Client: What are the two sequences?

Consultant: The target is a rubrerythrin diiron-binding domain-containing protein from Desulfomonile tiedjei, possibly one domain of it: MAGEAGRPERMLAAALEKEEQGRNFYREAAEKCSVAPGKELFSTLVIEEEIHIKRIRQISESLQAGNPWTEDWKALKGTNENLRNLMQDRIRLLGPEARAAKGDLDVVEIGIQMEQGSILFYEDELKKASDPLEIEFIKKMIAEEHTHFASLEDLKLFLTDPKSWYIEKEKPSLDGA

The starting design is a 63-residue minibinder: DDDEDIREALRELRELGRLRRYIRRQLRESDGEDSDELEEEYDEAAEEQSELIRALFEAFRNQ

Modelled complex:
């Protein structure tokens, strides 16, 4: 029990460091990115990381005060369902002849690697979690990190091969069989 | 140059990610003595990825 009581706090401290690193990176990326959809994606990801930071702090403060795992973090909603649609709409405005500026691809790839690292981190912590409330929190964070990863991969495809991006996005989605 | 260094570090990050996923698969299938060695390799790869991401961010910030 003592190890379990200490582990969630250590997980939250490590998660906070990762989320703050991501927020700081995306802030810099938004400032430096040369294409409007990239600037908008990175600016939105700053907001998403701020929400993650606030959730982690709420839970950490509750545990430090001797309380159980709070559910108050659920009121802190991200924009993850709208993120992909927003990006697709912005990219459509540019058209398939748009060109990436020098360096934008490297920045997107760094973001992709950061999101993948966060997914692996939370998945590893999920295996260790036994409190249903902790499990629910970690699963939500994983789902949102996957959305971030997918949006960055989508931007990468557009920047590297915009014609393939338009072909892929214009195909109707088939049944999930 | 700096662009080549960034791309080299990104290639290494991708290799480390593949290594971590491979080790995870081996840990799920392992029932023996190799488990401690695999966990150590996994932790080392995770630490190396963290260091490379931090270095990449610093390089990006200084451009």

All structures and binding effects here are computed, not measured.

Client: Where does the binder sit?

Consultant: Its two helices lie against a helical face of the target, spanning E17 to K32 and D106 to K127. Hydrophobic target residues, including F25, I110, M114 and L120, sit among charged ones such as E28, E109 and D124. The starting design is our first reference, and every mutation is in the binder.

Client: What happens with R24Y in helix 1, plus I53N and F60M in helix 2?

Consultant: By the model, this mutant is far less likely to bind. In the reference, R24 forms salt bridges with target E123 and D124, I53 rests on target M114, and F60 nestles among target F25, E28, A29, K32 and V107. The mutant cannot be placed reliably, and the mutations cannot be judged separately.

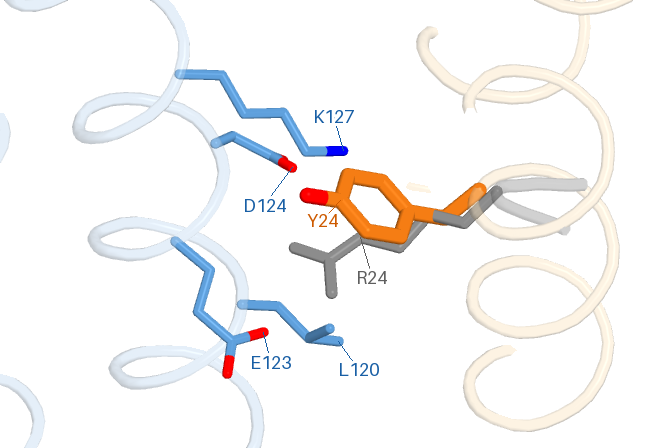
R24Y overlaid on the reference pose near target L120, E123, D124 and K127, with the old side chain gray, the new one orange and target residues blue. In every panel, a dashed line is a polar contact in that particular model; only those that persist from model to model count as bonds in the text.

Client: And R61D, at the end of helix 2?

Consultant: The model finds it less likely to bind. R61 lies against target E28 and makes a backbone hydrogen bond to target K32. Aspartate loses both and puts a negative charge beside E28, so repulsion is a plausible cause.

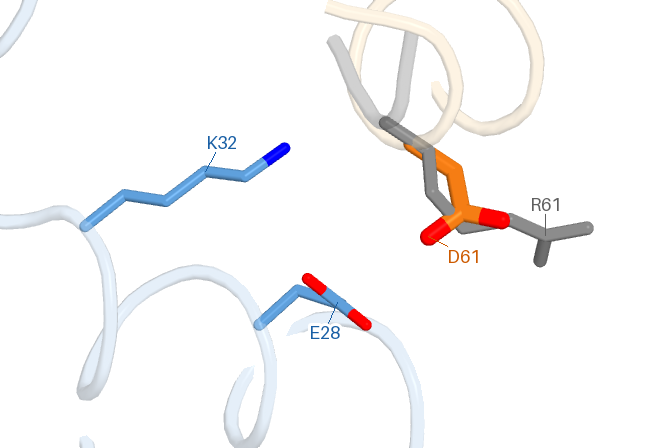
R61D with target E28 and K32.

Client: How about R14K, Y42G and F60M?

Consultant: Predicted binding becomes less likely. K14 still touches target E109 but lacks arginine's salt bridge. Glycine removes Y42's hydrogen bond and packing with target D124, and M60 only grazes the patch the phenyl ring covered. Any of these could contribute.

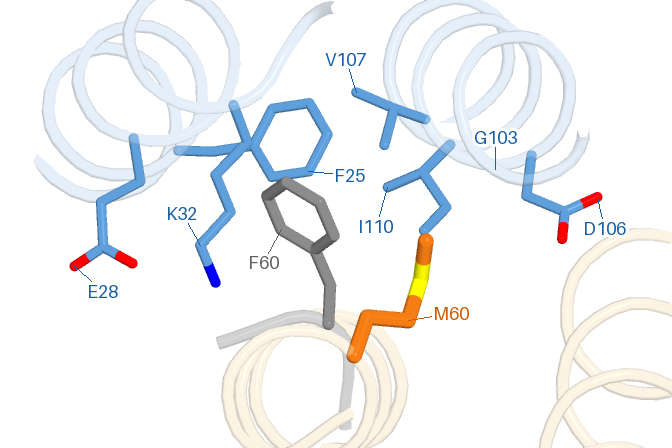
F60M with target F25, E28, K32, V107 and I110.

Client: What about R20M and R21Y in helix 1, with Y42F in helix 2?

Consultant: That mutant is much less likely to bind, by the model. M20 gives up the salt bridge to target D124, and F42, lacking a hydroxyl, leaves D124 for target L120. The binder's R24 loses its bridge to D124 too, so that carboxylate is stripped of partners. Y21, like the arginine before it, only brushes target Q116.

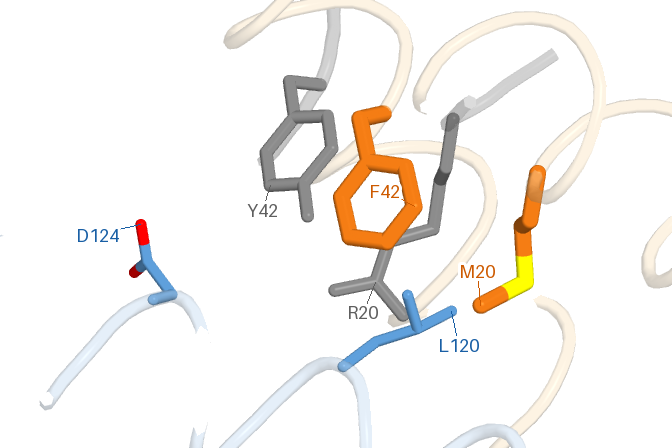
Y42F and R20M with target L120 and D124.

Client: What does R14L do alone?

Consultant: It lowers the modelled likelihood of binding. Leucine cannot replace the salt bridge to target E109 and hardly reaches E109 or Q113. The binder's R24 also loses its hydrogen bond to the backbone of target L120. This acidic spot appears to suit a long, positive side chain.

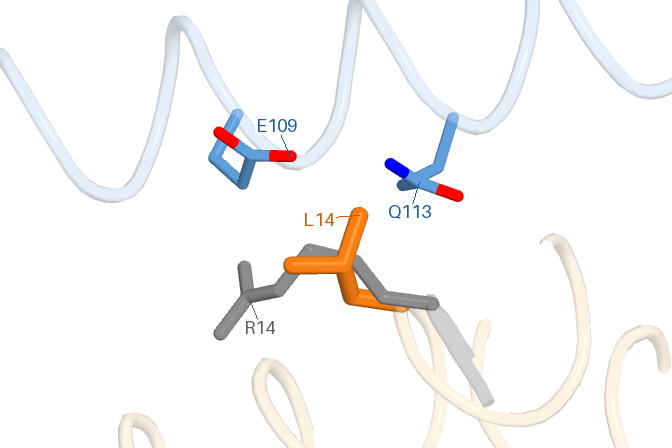
R14L with target E109 and Q113.

Client: Suppose we combine R24D, F60M and R61P?

Consultant: Binding is far less likely in the model, which settles on no dependable arrangement. Aspartate would face target E123 and D124, methionine removes the ring beside target F25, and proline could disturb the end of helix 2. These are only possible explanations.

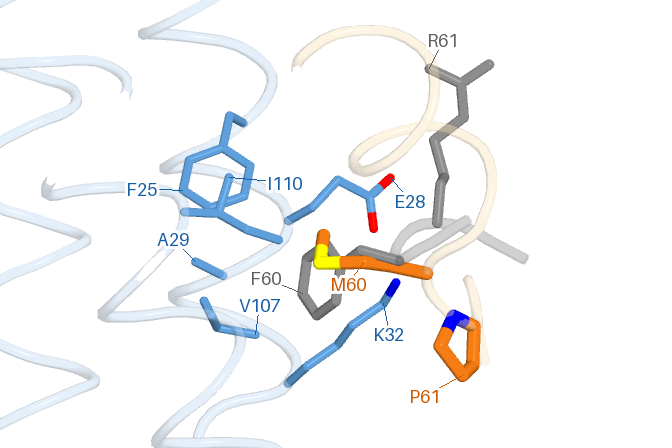
F60M and R61P with target F25, E28, K32 and V107.

Client: And L10R, I53N and F57G?

Consultant: The model rates this much less likely to bind. In the reference, L10 leans on target D106, E109 and I110, I53 on target M114, and F57 on target N24, F25 and E28. Removing so much hydrophobic packing from both helices may be why no trustworthy complex emerges.

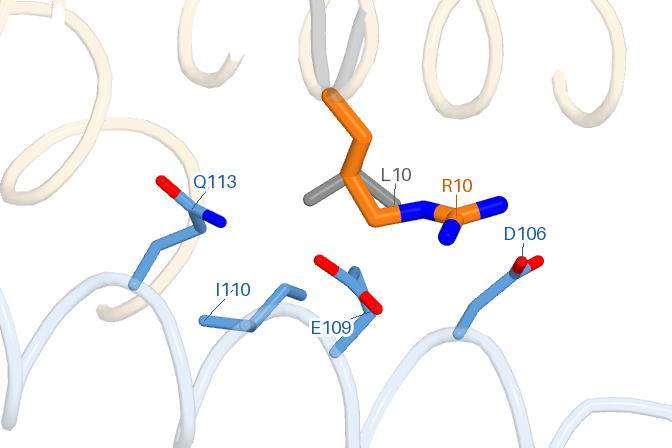
L10R overlaid on the reference pose near target D106, E109, I110 and Q113.

Client: What about R20E?

Consultant: It is far less likely to bind, by the model. R20 lays its long chain against target L120 and pairs its charge with target D124. Glutamate only skims target G117 and L120, and the binder's Y42 loses its hydrogen bond to D124. A negative charge probably sits poorly in this acidic neighborhood.

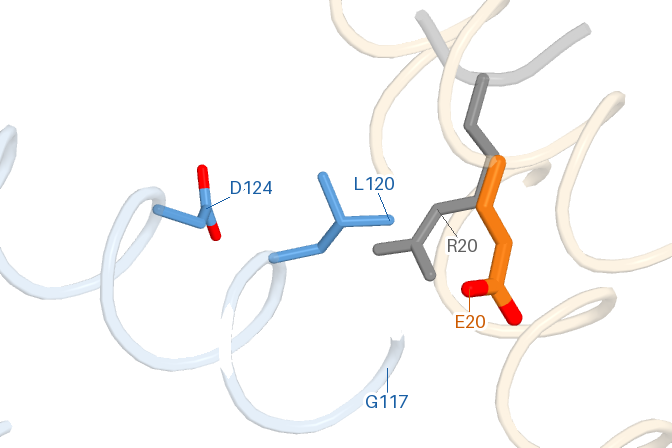
R20E with target G117, L120 and D124.

Client: And R20M by itself?

Consultant: The predicted chance of binding falls sharply. Methionine keeps the contact with target L120, and the binder's R21 now meets target Q116, but the salt bridge to target D124 is gone. In this reference, packing apparently does not make up for it.

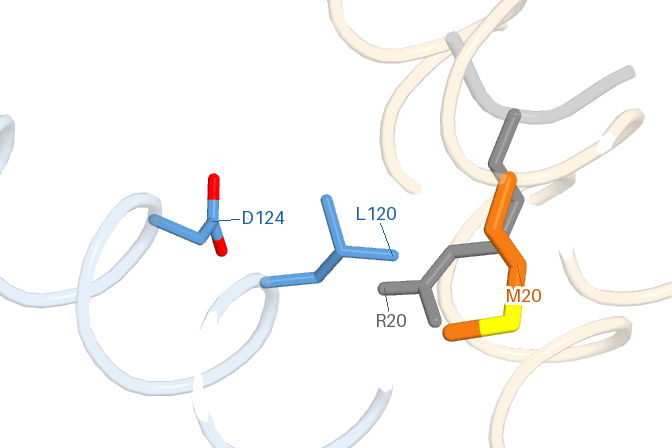
R20M with target L120 and D124.

Client: How does F57W fare, in helix 2?

Consultant: The model makes it less likely to bind. Tryptophan keeps target F25 and E28 but leaves N24. The binder's F60 loses contact with target E28 and A29, and R24 loses its hydrogen bond to target L120. The larger ring may nudge the binder out of position.

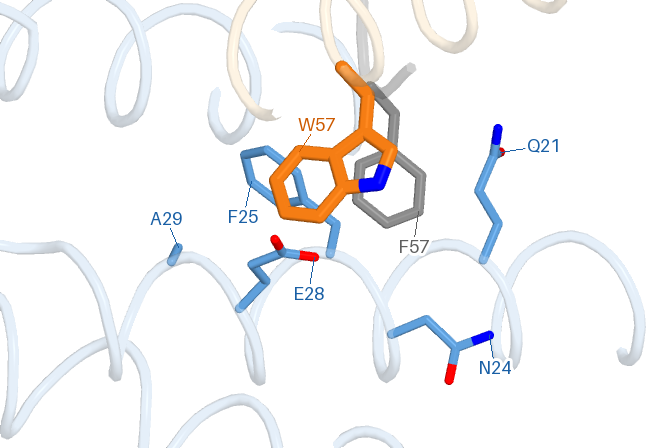
F57W with target Q21, N24, F25, E28 and A29.

Client: And F57L?

Consultant: This mutant is far more likely to bind, by the model, and becomes the reference. Leucine keeps target F25 but exchanges N24 and E28 for Q21 and M114. The binder's F60 gains target I110, and R54 forms a salt bridge with target E17, although I6, F60 and R61 each give up a contact. I infer that the smaller, branched side chain lets helix 2 settle better against the hydrophobic patch.

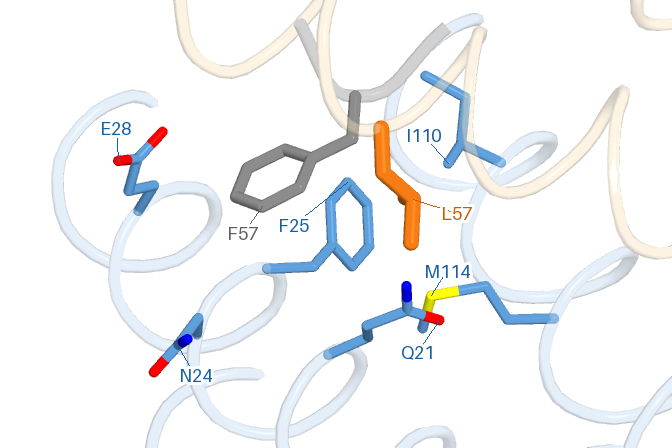
F57L with target Q21, N24, F25, E28, I110 and M114.

Client: What about I6H, R7V and L10N, early in helix 1?

Consultant: Modelled binding becomes much less likely, and the binder's placement is uncertain. In the reference, I6 just brushes target I110, R7 forms a salt bridge with target D106, and L10 covers target E109 and I110. Valine cannot pair charges and asparagine is a poor cover for a greasy surface, but neither effect is isolated.

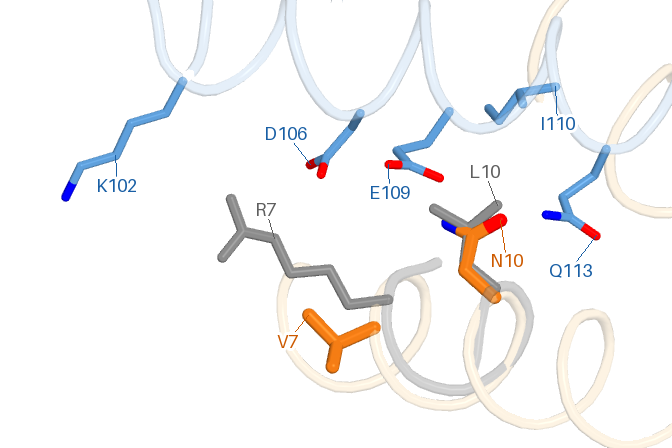
L10N and R7V overlaid on the reference pose near target D106, E109 and I110.

Client: And R54K, F60W and Q63Y?

Consultant: The model finds it about as likely to bind, so the reference stays. K54 drops the salt bridge to target E17, while the binder's R61 gains one with target E28. W60 covers the same patch as phenylalanine, plus target A29, but lacks the backbone hydrogen bond to K32. Y63, at the tail, makes no lasting contact. Gains and losses may cancel.

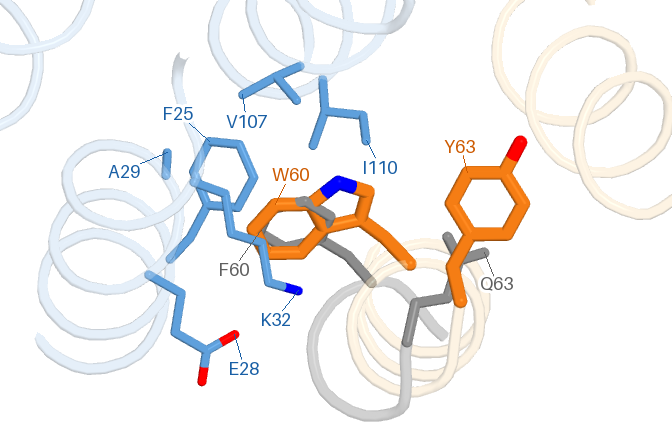
F60W and Q63Y with target F25, E28, A29, K32, V107 and I110.

Client: What happens with L13F, R24I and F60H?

Consultant: It is less likely to bind, by the model, and it adopts a different pose. F13 extends from target Q113 to I110 and M114. I24 trades arginine's salt bridges for contact with target F121, and H60 leaves target F25 to hydrogen-bond with target D104. With the whole binder shifted, no single mutation can be blamed.

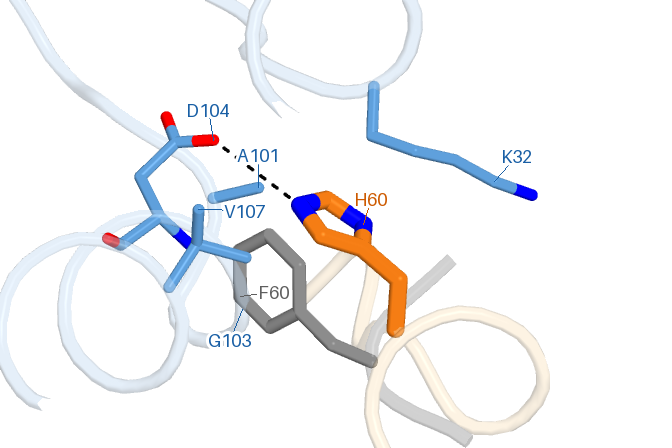
F60H with target K32, G103, D104 and V107, the old binder overlaid on the new pose.

Client: How about S50D, A59I and R61S, all in helix 2?

Consultant: The model finds this more likely to bind, and it becomes the reference. S50 hardly reaches target K18, whereas aspartate forms a salt bridge with it. S61 hydrogen-bonds to target E28, where arginine only rested against it. Position 59 has no stable target contact either way. The new polar pairings are plausible contributors, but the credit cannot be divided.

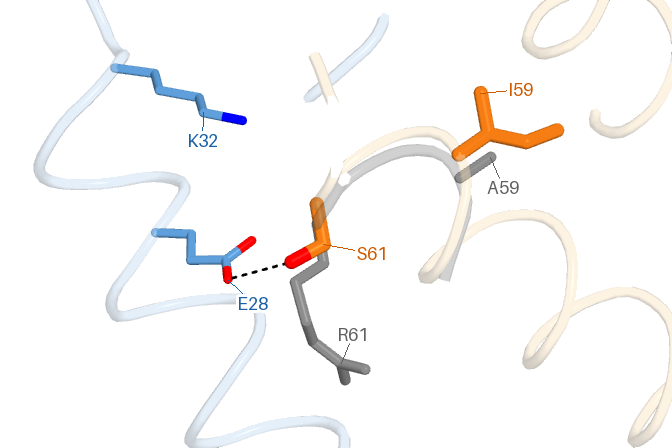
R61S and A59I with target E28 and K32.

Client: What if we now make L57F?

Consultant: Predicted binding gets less likely. Phenylalanine keeps target F25 but swaps Q21 and M114 for N24. The binder's F60 slips from target I110 toward A29, and R7 picks up target K102. This supports the idea that leucine seats helix 2 better.

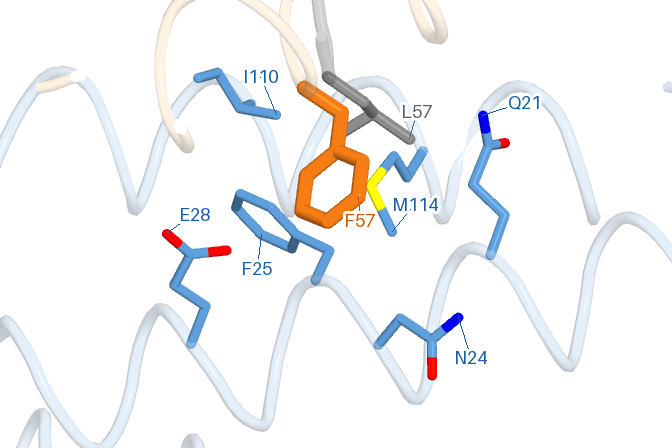
L57F with target Q21, N24, F25, I110 and M114.

Client: And S61H?

Consultant: The modelled likelihood of binding is essentially unchanged, and serine stays. Histidine keeps the hydrogen bond to target E28 and adds some packing against it. Either hydrogen-bond donor seems to serve.

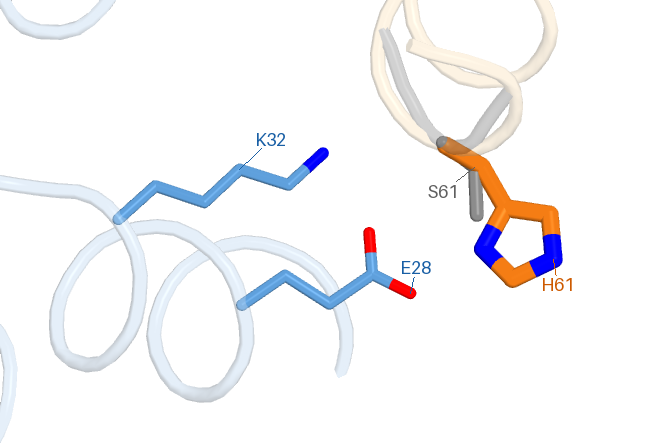
S61H with target E28 and K32.

Client: What does R20M do in this reference?

Consultant: It is about as likely to bind, by the model, and is not kept. Methionine again holds target L120 and loses the salt bridge to D124, while the binder's F60 gains target A29. The contacts do not explain why the earlier large penalty disappears. Perhaps the altered helix 2 makes that bridge less necessary.

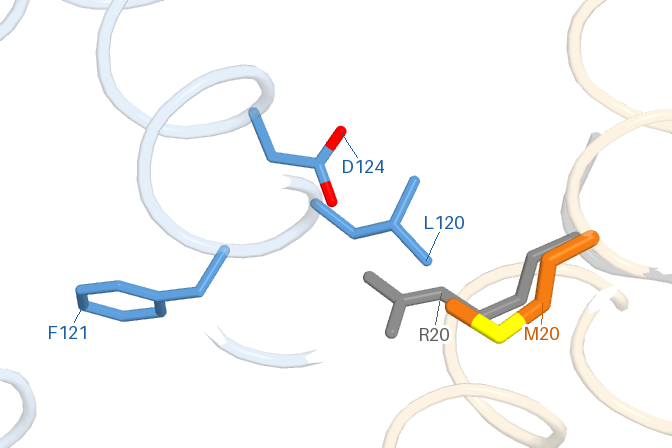
R20M with target L120, F121 and D124.

Client: And L10Y, R20Q and Q63M?

Consultant: By the model, binding is far less likely, with no reliable placement. Tyrosine might crowd the spot where L10 meets target E109 and I110, and glutamine removes the charge facing target D124. Q63 only grazes target K32 in the reference. The cause remains unresolved.

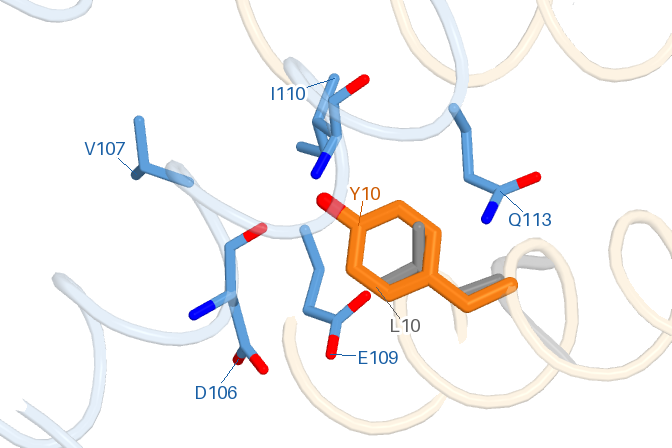
L10Y overlaid on the reference pose near target D106, E109, I110 and Q113.

Client: Which design comes out best overall?

Consultant: The one carrying S50D, F57L, A59I and R61S. It has a confidently predicted interface and is far more likely to bind than the start, by the model: DDDEDIREALRELRELGRLRRYIRRQLRESDGEDSDELEEEYDEAAEEQDELIRALLEIFSNQ

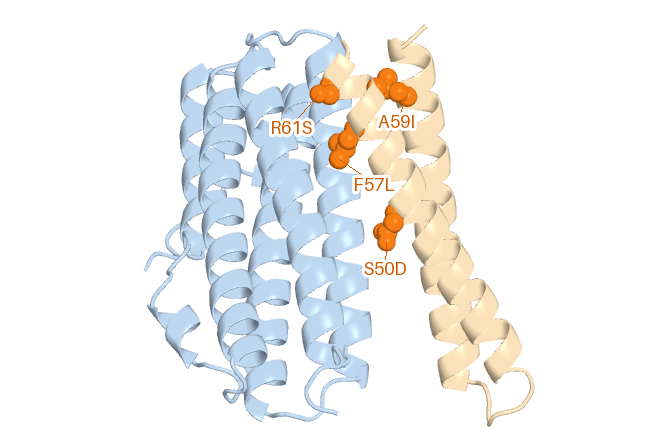
The final complex, with the target pale blue, the binder pale orange and side chains that differ from the start as orange spheres.

Client: So what does this target want from a binder?

Consultant: The predictions favor a hydrophobic center with complementary polar residues around it. The clearest preference is leucine at binder position 57, against target Q21, F25 and M114, over phenylalanine or tryptophan. Position 60 appears to suit a large hydrophobic ring near target F25, V107 and I110. L10, L13, I53 and L56 complete the packing, though none is tested alone.

Along helix 1, the predictions favor arginines facing the target's acids: R7 at D106, R14 at E109, R20 at D124, and R24 at E123 and D124. Single mutations support R14 and R20, although R20's value depends on the rest of the design. On helix 2, the favored design has Y42's hydroxyl at target D124, an aspartate at 50 opposite target K18, and a hydrogen-bond donor at 61 for target E28.

The predictions argue against acidic residues at 20 or 61, aromatic bulk at 57, and combinations that swap the hydrophobic contacts for polar side chains.